Designing a minibinder against a Bacillota guanylate kinase

The binder covers a surface of the kinase made mostly of loops, with a short stretch of helix and a little strand. Aromatic side chains lie among polar and charged ones, many of them acidic. The target is a guanylate kinase from Bacillota, possibly just one domain of it, and the binder is a 70-residue miniprotein that lays two helices across this surface.

Target sequence: MHYNFTMIILVGASASGKTATALKLASKFNLSKAVTSTTRQKRIGECDGVDYFFISKEEFLKRKENNEFVETTIYNNNYYGCGINQVADDKIIVLDPNGLHAFLKLKNRHVVSFLILCDEKKRKERMYSRGDKEEKIVERLRNDVNDFDNKKIGKTDFVVDTSNLSIEETADKIYELYIDKIKSN

Starting binder: MTPEERKKKVEEASKSLSEKQAKMLRRIRRFYEQVGGENPKLFDSYVEDEIRQLQGGKEEFRQLVKRLFQ

Modelled complex:
């Protein structure tokens, strides 16, 4: 079943600012950030329906069996998945490379994808400042080298280097490119 | 109800809603235009996920959606 939804996809390495950018896009331009479902426990300060949809493992597996996810992954013994019900107009979806490829298979013709680039030094500084443990930071930086190799991620519609941009400047640039792209189609 | 009649009713209902709820109701209408009659399970799933984002008034908002899209 094919629907013609118009939406934004953001991909980028850890601490590239892609999530903060998605939130700024949503608040400033009347868009809605897609919400991932997960089986991990909600942490203090997180909100159901905002950070994640926190569901049981039993419910996740039932939905997966019923093909209700675009893509799923396992991380630290917890499931993560983007529901097919999150594919809708005015959504902003933050994905890793595997998620991007799964979304492109849906043949949603109005998807506009953005690769968010940011200096490794700046991303490392952000990870430390948010309290990430050094072992996790090293692991994420190593995994990001593999996951965001140009040959592995493929082409996005746009590439935005945000190393010298604020989150708001990044969001403004992305929105301008998005609007111009959907107008020309 | 025609799509145009539904749009007018959505805009009327939106006047008494918070800005967040009004935007949400408008997104629900647009999703319904593509999905609602053809895939009611997908529509219901989308609506429930949108409602989970609300801090209060969930049941009242759910009943409003049922009146406008049922």
């Amino acid at each position: 079943m094919h629907y013609n939804f118009t939406m934004i996809i953001l991909v980028g390495a850890s601490a590239s600012g892609k999530t903060a950018t998605a939130l700024k896009l949503a608040s400033k331009f009347n868009l809605s950030k897609a919400v991932t479902s997960t089986t991990r426990q909600k942490r203090i300060g997180e909100c159901d329906g905002v950070d994640y949809f926190f569901i049981s493992k039993e419910e996740f597996l039932k939905r997966k069996e019923n093909n209700e996810f675009v893509e799923t992954t396992i991380y630290n013994n917890n499931y993560y998945g983007c529901g097919i019900n999150q594919v809708a107009d005015d959504k902003i979806i933050v994905l890793d490379p595997n998620g991007l490829h799964a979304f492109l298979k849906l043949k949603n013709r109005h998807v506009v994808s953005f690769l968010i680039l940011c200096d490794e030094k700046k991303r490392k500084e952000r990870m430390y400042s948010r309290g990430d443990k050094e072992e996790k930071i090293v692991e994420r930086l190593r995994n990001d080298v593999n996951d965001f190799d140009n040959k592995k991620i493929g082409k996005t519609d746009f590439v935005v280097d945000t190393s010298n941009l604020s989150i708001e400047e990044t969001a403004d640039k992305i929105y301008e490119l998005y609007i111009d792209k959907i107008k020309s189609n | 109800m025609t799509p145009e009649e539904r749009k007018k009713k959505v805009e009327e209902a939106s006047k008494s809603l918070s800005e967040k709820q009004a935007k949400m109701l408008r997104r629900i209408r647009r999703f319904y235009e593509q999905v609602g009659g053809e895939n009611p399970k997908l529509f219901d799933s989308y609506v429930e996920d949108e409602i989970r984002q609300l801090q209060g008034g969930k049941e009242e908002f759910r009943q409003l959606v049922k009146r406008l899209f049922q």

All structures and outcomes here come from computation, so treat them as plausible predictions that no experiment has checked.

At the start, the binder's first helix runs past target N30, S32 and D90 toward target Y3, F5 and A88. Its second helix meets target N85, K91, F53 and the loop around D48. Each candidate is built from, and compared with, the working design, meaning the best design up to that point. Mutations always refer to the binder.

1. K23N+Y46F is predicted to bind more tightly than the starting binder. In the first helix, binder K23 rests against target N30, and asparagine keeps that contact while adding a hydrogen bond. In the second helix, removing the hydroxyl of binder Y46 leaves a ring that still meets target N85 and now also touches A88, whose methyl group suits a nonpolar neighbour. Either mutation could account for the gain, and both enter the working design.

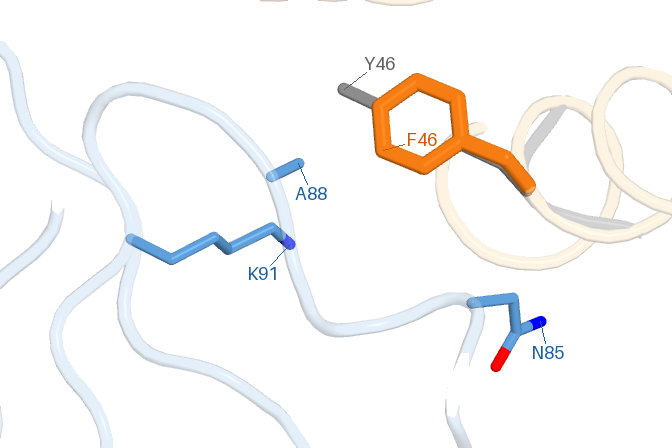
Y46F beside target N85, A88 and K91, with the old side chain in gray, the new one in orange and target residues in blue. Only one of the repeated predictions is pictured each time, with dashes for its possible hydrogen bonds; the text counts only contacts that most of the models share.

2. With E38V, in the loop between the binder's helices, predicted affinity decreases. The glutamate lies against target Y3, whereas valine touches target M1 instead. The tip of a chain may be a poorer partner than an aromatic ring, or a branched side chain may fit this loop less well. E38 stays.

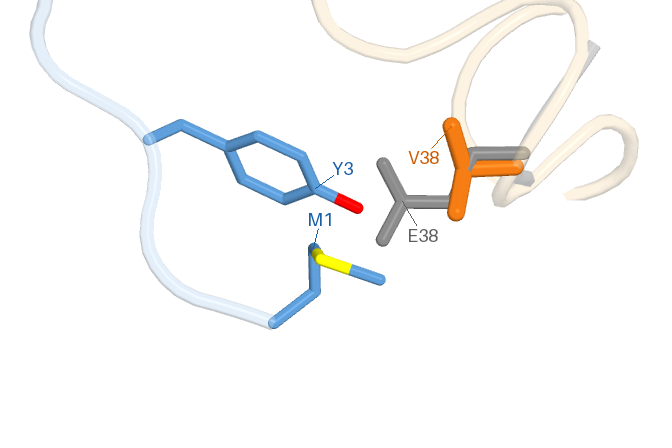
E38V with target M1 and Y3.

3. E19N, in the first helix, scores above the working design. Neither glutamate nor asparagine makes a consistent contact with the target, so the contacts do not explain the improvement. The mutation does remove a negative charge, but whether that matters is unclear. N19 is carried forward.

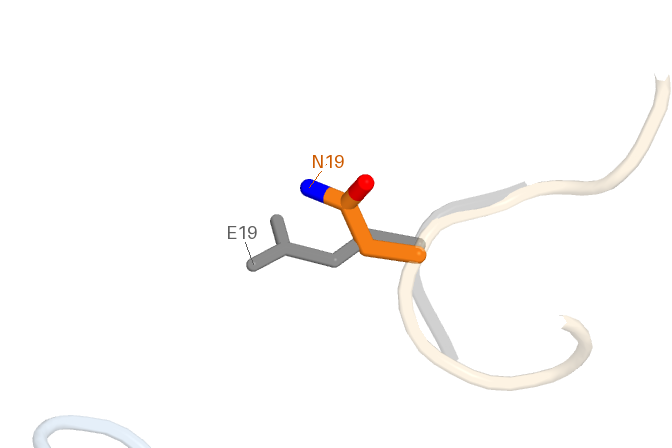
E19N, with no target residue near enough to be drawn.

4. F46R is predicted to bind far more weakly. The binder's phenylalanine sits against target N85 and A88, while the arginine version cannot be placed reliably on the target, leaving no new contacts to read. A likely reason is that this spot needs an uncharged ring: arginine is long and costly to strip of water, and it would bring positive charge near target K91. The working design keeps F46.

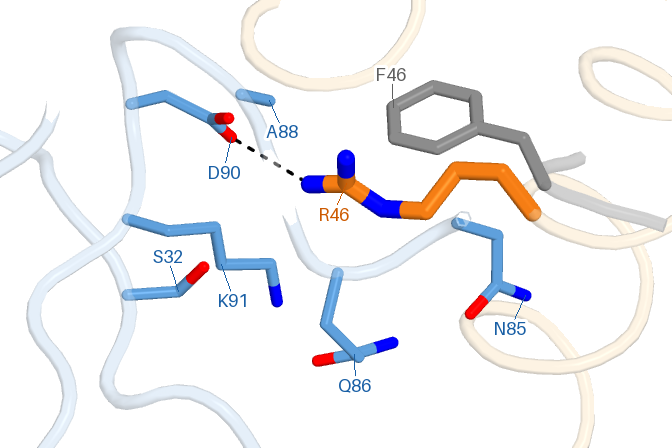
F46R with target S32, N85, Q86, A88, D90 and K91.

5. Predicted affinity increases with G57L, in the second helix. Glycine has no side chain to offer and no lasting target contact, but leucine reaches target V50, a natural hydrophobic partner. Binder E60 also comes to rest against target C47, extending the interface along the same target loop. Leucine favors a helix more than glycine does, which may contribute too. L57 joins the working design.

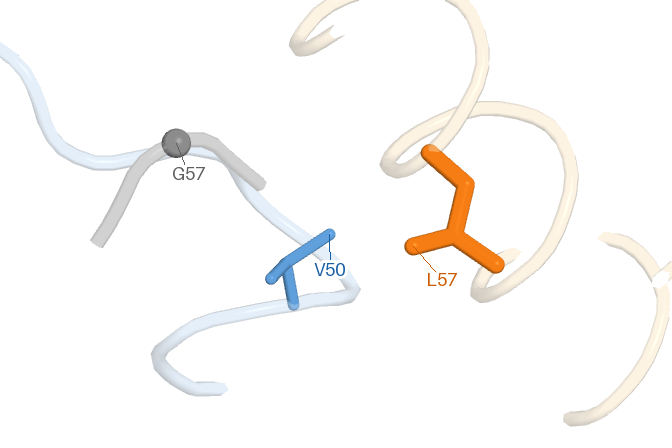
G57L next to target V50, with the old binder superimposed on the new pose.

6. F31L, in the first helix, scores far below the working design. Binder F31 spans target F5 and A88, whereas leucine touches Y3 and F5 and lets go of A88. The effects spread: binder R30 loses its salt bridge to target D90, binder Q34 leaves target F5, and binder L42 leaves target N85. New contacts from binder N19 and N23 to target N30, and from binder R27 to target K91, apparently cannot compensate. Hydrophobicity alone seems insufficient here, and F31 is retained.

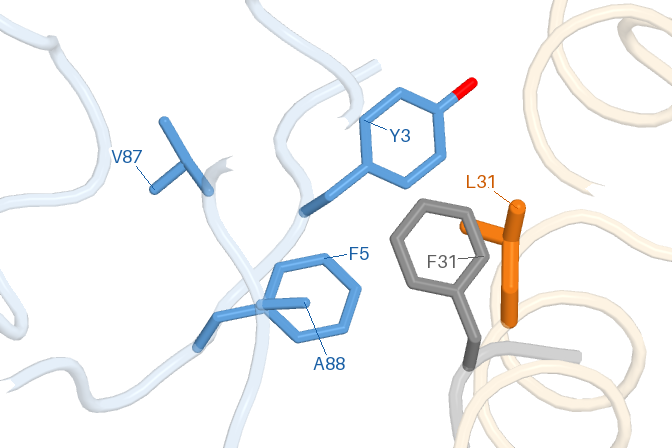
F31L among target Y3, F5, V87 and A88.

7. With F31S, predicted affinity decreases sharply. The small, polar serine only grazes target F5 and lacks the ring's contact with A88. Binder R30, Q34 and L42 lose the same contacts as with leucine, while binder N19 and N23 gain contacts with target N30 and binder R27 hydrogen bonds to the backbone of target D89. Such similar rearrangements from unlike side chains suggest that the ring helps set how the whole helix sits. The candidate is dropped.

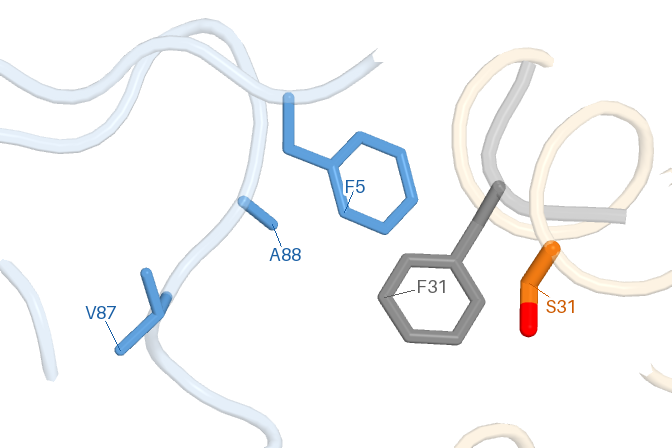
F31S with target F5, V87 and A88.

8. E38F+R52F is predicted to bind much more weakly. In the working design, binder E38 only brushes target Y3, but binder R52, in the second helix, forms a salt bridge with target D48, lies against F53 and hydrogen bonds to the backbone of F54. The candidate has no dependable bound arrangement. Phenylalanine can supply neither the charge nor the hydrogen bond donors of arginine, so R52F is a reasonable suspect, although its effect cannot be separated from that of the loop mutation. Neither is kept.

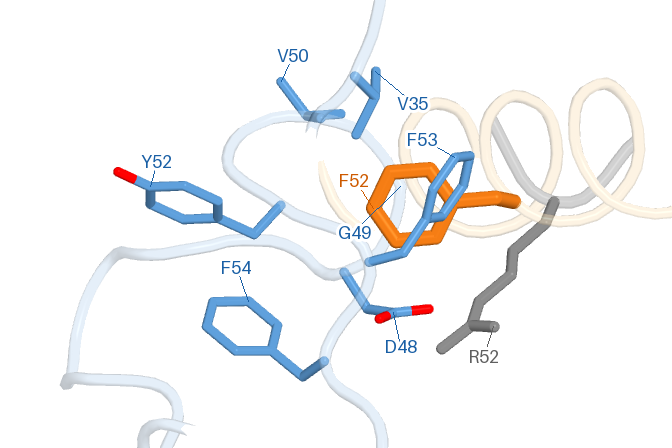
R52F, with the variant overlaid on the earlier design's pose, beside target V35, D48, G49, V50, Y52, F53 and F54.

9. F31L+Q34E scores far below the working design. Leucine again holds target F5 without A88. Binder Q34 normally touches target F5 and hydrogen bonds to the backbone of N4, but glutamate, which lacks the amide's donor group, settles against target Y3 instead. The salt bridge from binder R30 to target D90 disappears, as do contacts from binder L42 and S45 to target N85. Since F31L alone already causes a large drop, all we learn about Q34E is that it offers no rescue. Both are discarded.

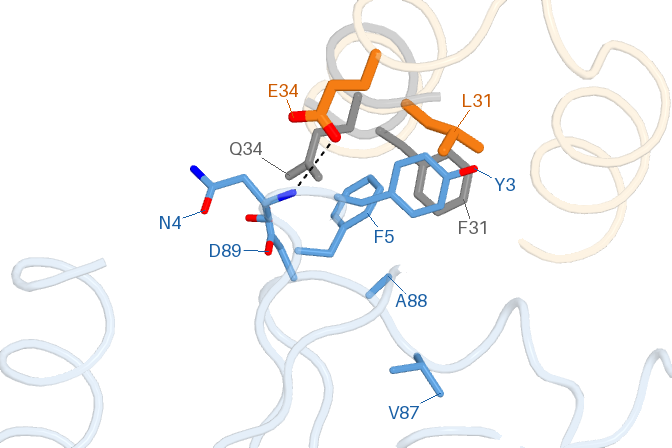
F31L+Q34E with target Y3, N4, F5, V87, A88 and D89.

10. F31E brings a large decrease in predicted affinity. Glutamate gives up the ring's contacts with target F5 and A88 and forms a salt bridge with target R109. Meanwhile binder R30 parts from target D90, binder Q34 from target F5 and binder V35 from target Y3, although binder N19, N23 and R27 pick up contacts. A new ion pair looks attractive, but it probably cannot repay the loss of nonpolar packing and the disturbance around it. F31 remains.

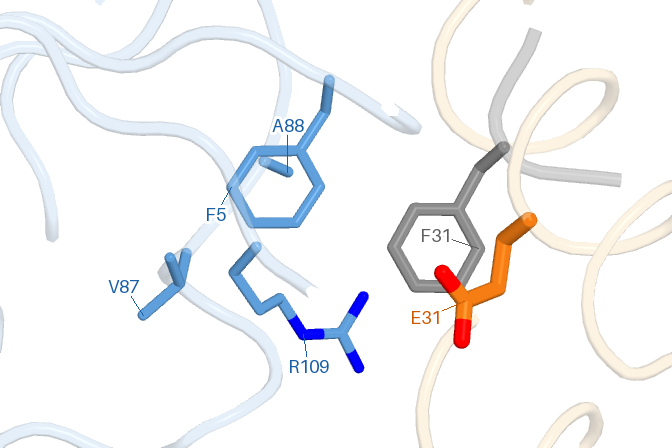
F31E with target F5, V87, A88 and R109.

11. D49A+Q63R, both in the second helix, is predicted to bind more tightly. Alanine keeps the aspartate's contact with target F53 but gives up its hydrogen bond to N85. Binder Q63 only skims target G45 and C47, whereas arginine hydrogen bonds to the G45 backbone and rests on C47, despite the nearby positive charge of target K42. Binder S45 loses a backbone hydrogen bond to target N85, and binder Q53 loses contact with target F53. Both mutations make the binder more positive near an acidic loop, and alanine suits a helix, which may outweigh those losses. Their separate shares are unknown, and both are adopted.

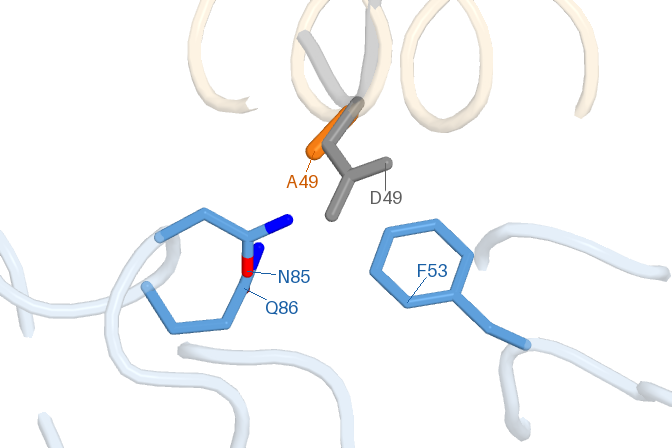
D49A beside target F53, N85 and Q86.

12. Q21E+F31Y scores about level with the working design. Binder position 21 has no persistent target contact as either residue. Tyrosine at position 31 spans target F5 and A88 just as phenylalanine does, and elsewhere binder E59 gains a contact with target C47. Set against leucine, serine and glutamate, this suggests that the aromatic ring is the important feature and that an added hydroxyl fits. The working design is unchanged.

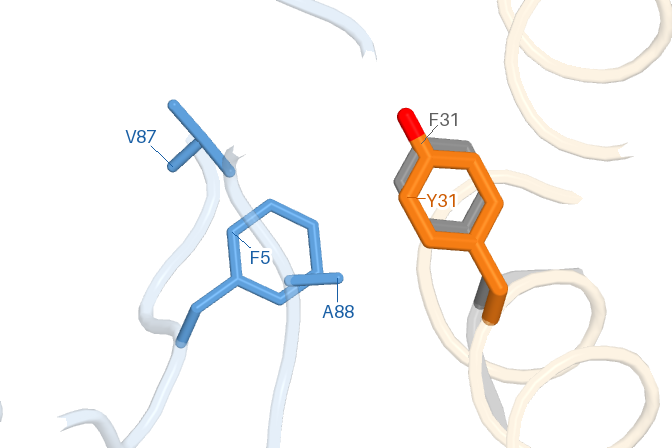
F31Y with target F5, V87 and A88.

13. R52E is predicted to bind more weakly. Glutamate still lies against target F53, but the salt bridge to target D48 becomes a meeting of negative charges, and the hydrogen bond to the F54 backbone is gone. Binder Q53 gains contacts with target F53 and Q86 without making up the difference. Because the packing at position 52 survives, the arginine's charged, hydrogen-bonding tip is probably what is missed. R52 stays.

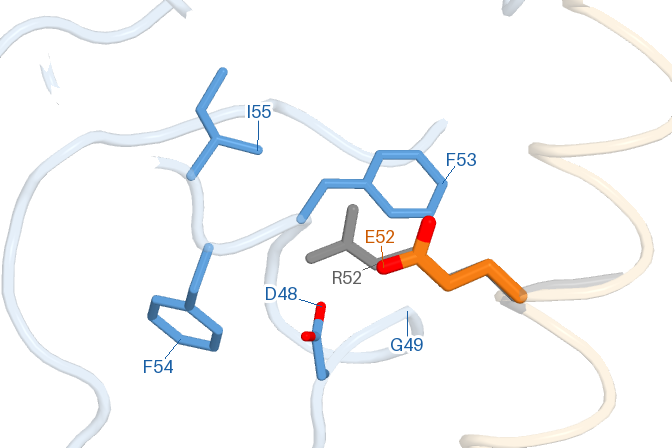
R52E with target D48, G49, F53, F54 and I55.

14. Predicted affinity is essentially unchanged with N23K+E60Q. Restoring lysine removes the hydrogen bond to target N30 but preserves contact with it. Glutamine at binder position 60 still touches target C47 and V50 and no longer puts a negative charge near target D51. Binder E59 gains contact with target C47 as binder R63 loses it. The mutations could each matter little, or they could offset one another. Neither is carried forward.

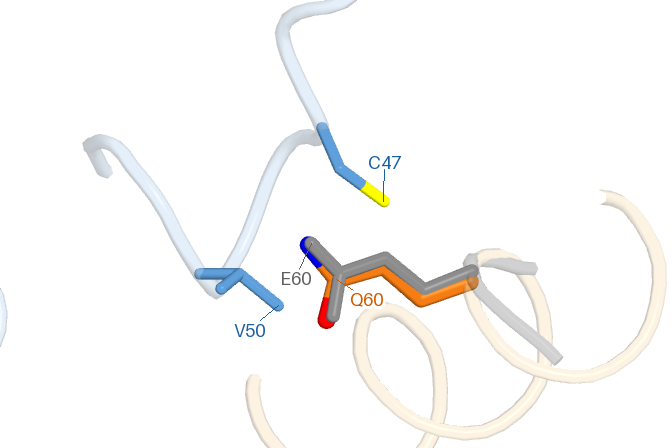
E60Q beside target C47 and V50.

15. R30M+G56I scores far below the working design. Binder R30 forms salt bridges with target D89 and D90, while binder G56 sits at the very edge of contact with target C47, D48 and V50. With both mutated, the prediction gives no trustworthy placement. Methionine cannot pair with the aspartates, and a bulky isoleucine may crowd the place where the second helix passes the target loop. Either or both could be responsible, and R30 and G56 are retained.

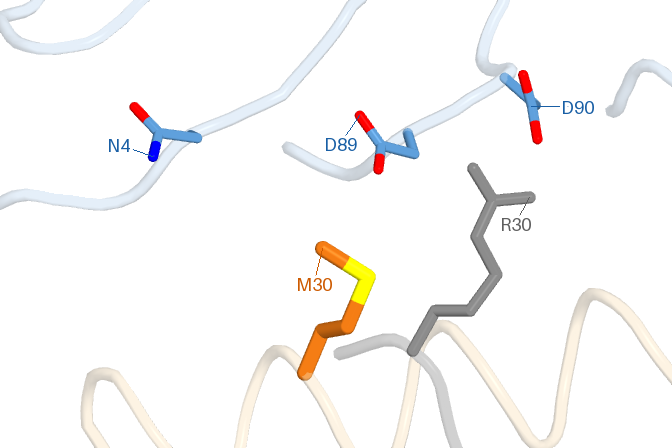
R30M with target N4, D89 and D90.

16. R27Y, in the first helix, is predicted to bind about as tightly as the working design. Arginine touches target S32 and lies near the like charge of K91. Tyrosine keeps S32, adds contact with target D90 and hydrogen bonds to the backbone of N30. Binder N19 also gains hydrogen bonds to the target backbone at A26 and S27. The added contacts bring no clear gain, for reasons that are not evident, so R27 stays.

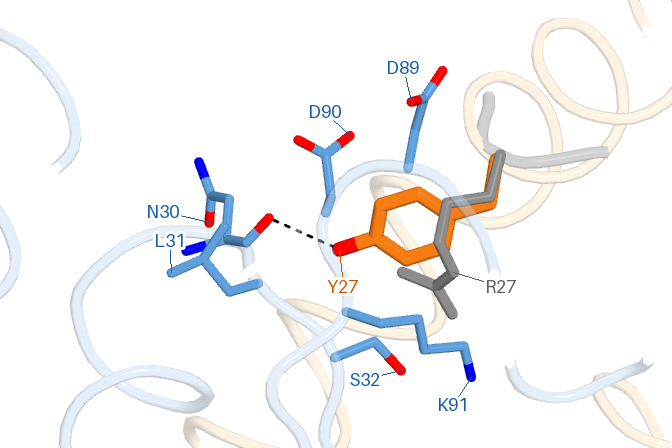
R27Y among target N30, L31, S32, D89, D90 and K91.

17. E60Q alone scores about the same as the working design. Both side chains rest against target C47 and V50, and removing the charge near target D51 brings no evident benefit, perhaps because water screens the repulsion. This also suggests that N23K costs little in candidate 14, since E60Q shows no gain for it to cancel. E60 is kept.

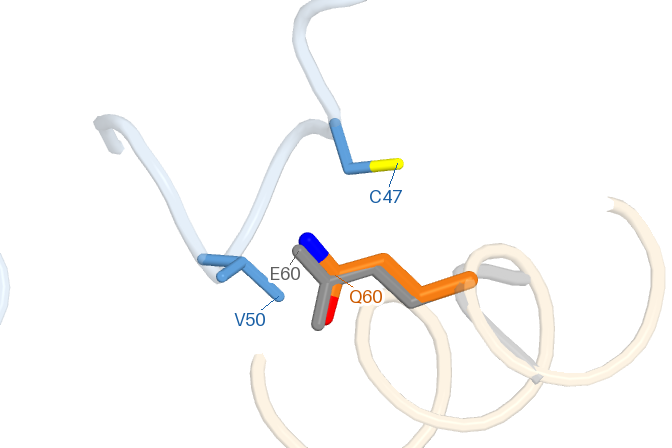
E60Q with target C47 and V50.

18. With S16Q+F31Y, predicted affinity holds roughly steady. Binder S16, in the first helix, has no regular target partner, while the longer glutamine hydrogen bonds to the backbone of target S27. Tyrosine again preserves the contacts with target F5 and A88. The result fits the idea that either ring serves at position 31 and that a hydrogen bond at the rim, where water competes, adds little. Neither mutation is adopted.

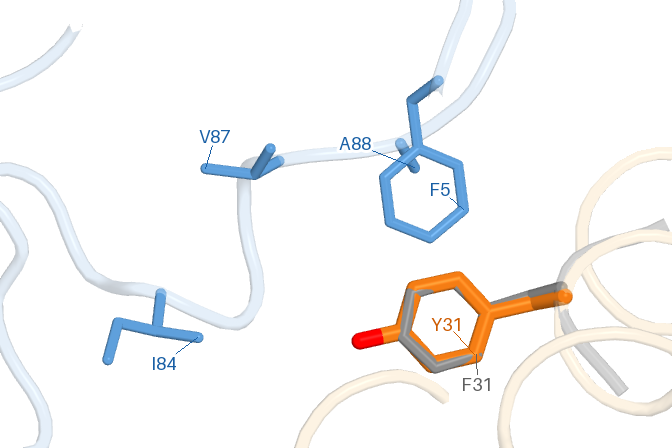
F31Y with target F5, I84, V87 and A88.

The best design overall is candidate 11, which carries E19N+K23N+Y46F+D49A+G57L+Q63R relative to the start. It is predicted to bind far more tightly than the starting binder, and its interface is modelled with confidence.

Final binder: MTPEERKKKVEEASKSLSNKQANMLRRIRRFYEQVGGENPKLFDSFVEAEIRQLQGLKEEFRRLVKRLFQ

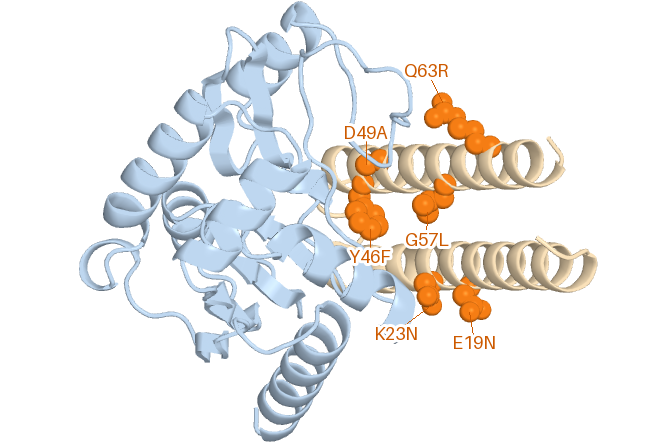
The whole final complex, with the target in pale blue, the binder in pale orange and the side chains that differ from the start as orange spheres.

So what does this target want? The predictions favor aromatic rings at binder positions 31 and 46, around target F5 and A88. Phenylalanine or tyrosine serves at 31, and the best design has phenylalanine at 46. They also favor positive side chains facing the acidic loops. The clearest case is binder R52 against target D48, while binder R30 against target D89 and D90 is supported less directly.

Along the second helix, the predictions favor a hydrophobic side chain such as leucine at position 57, reaching target V50, and the combination of a small alanine at 49 beside target F53 with arginine at 63 beside target G45 and C47. Asparagine is preferred to glutamate at binder position 19, without a clear structural reason. Binder positions 16, 21, 23, 27 and 60 appear tolerant of the alternatives tried.

The changes to avoid, by these predictions, are giving up the ring at binder position 31, even for leucine, putting arginine at 46, reversing the charge at 52 and placing valine at 38. E38F+R52F and R30M+G56I are strongly disfavored as pairs. Preserving the aromatic packing and the charge pairs beside it appears to matter more than collecting extra hydrogen bonds at the edge of the site.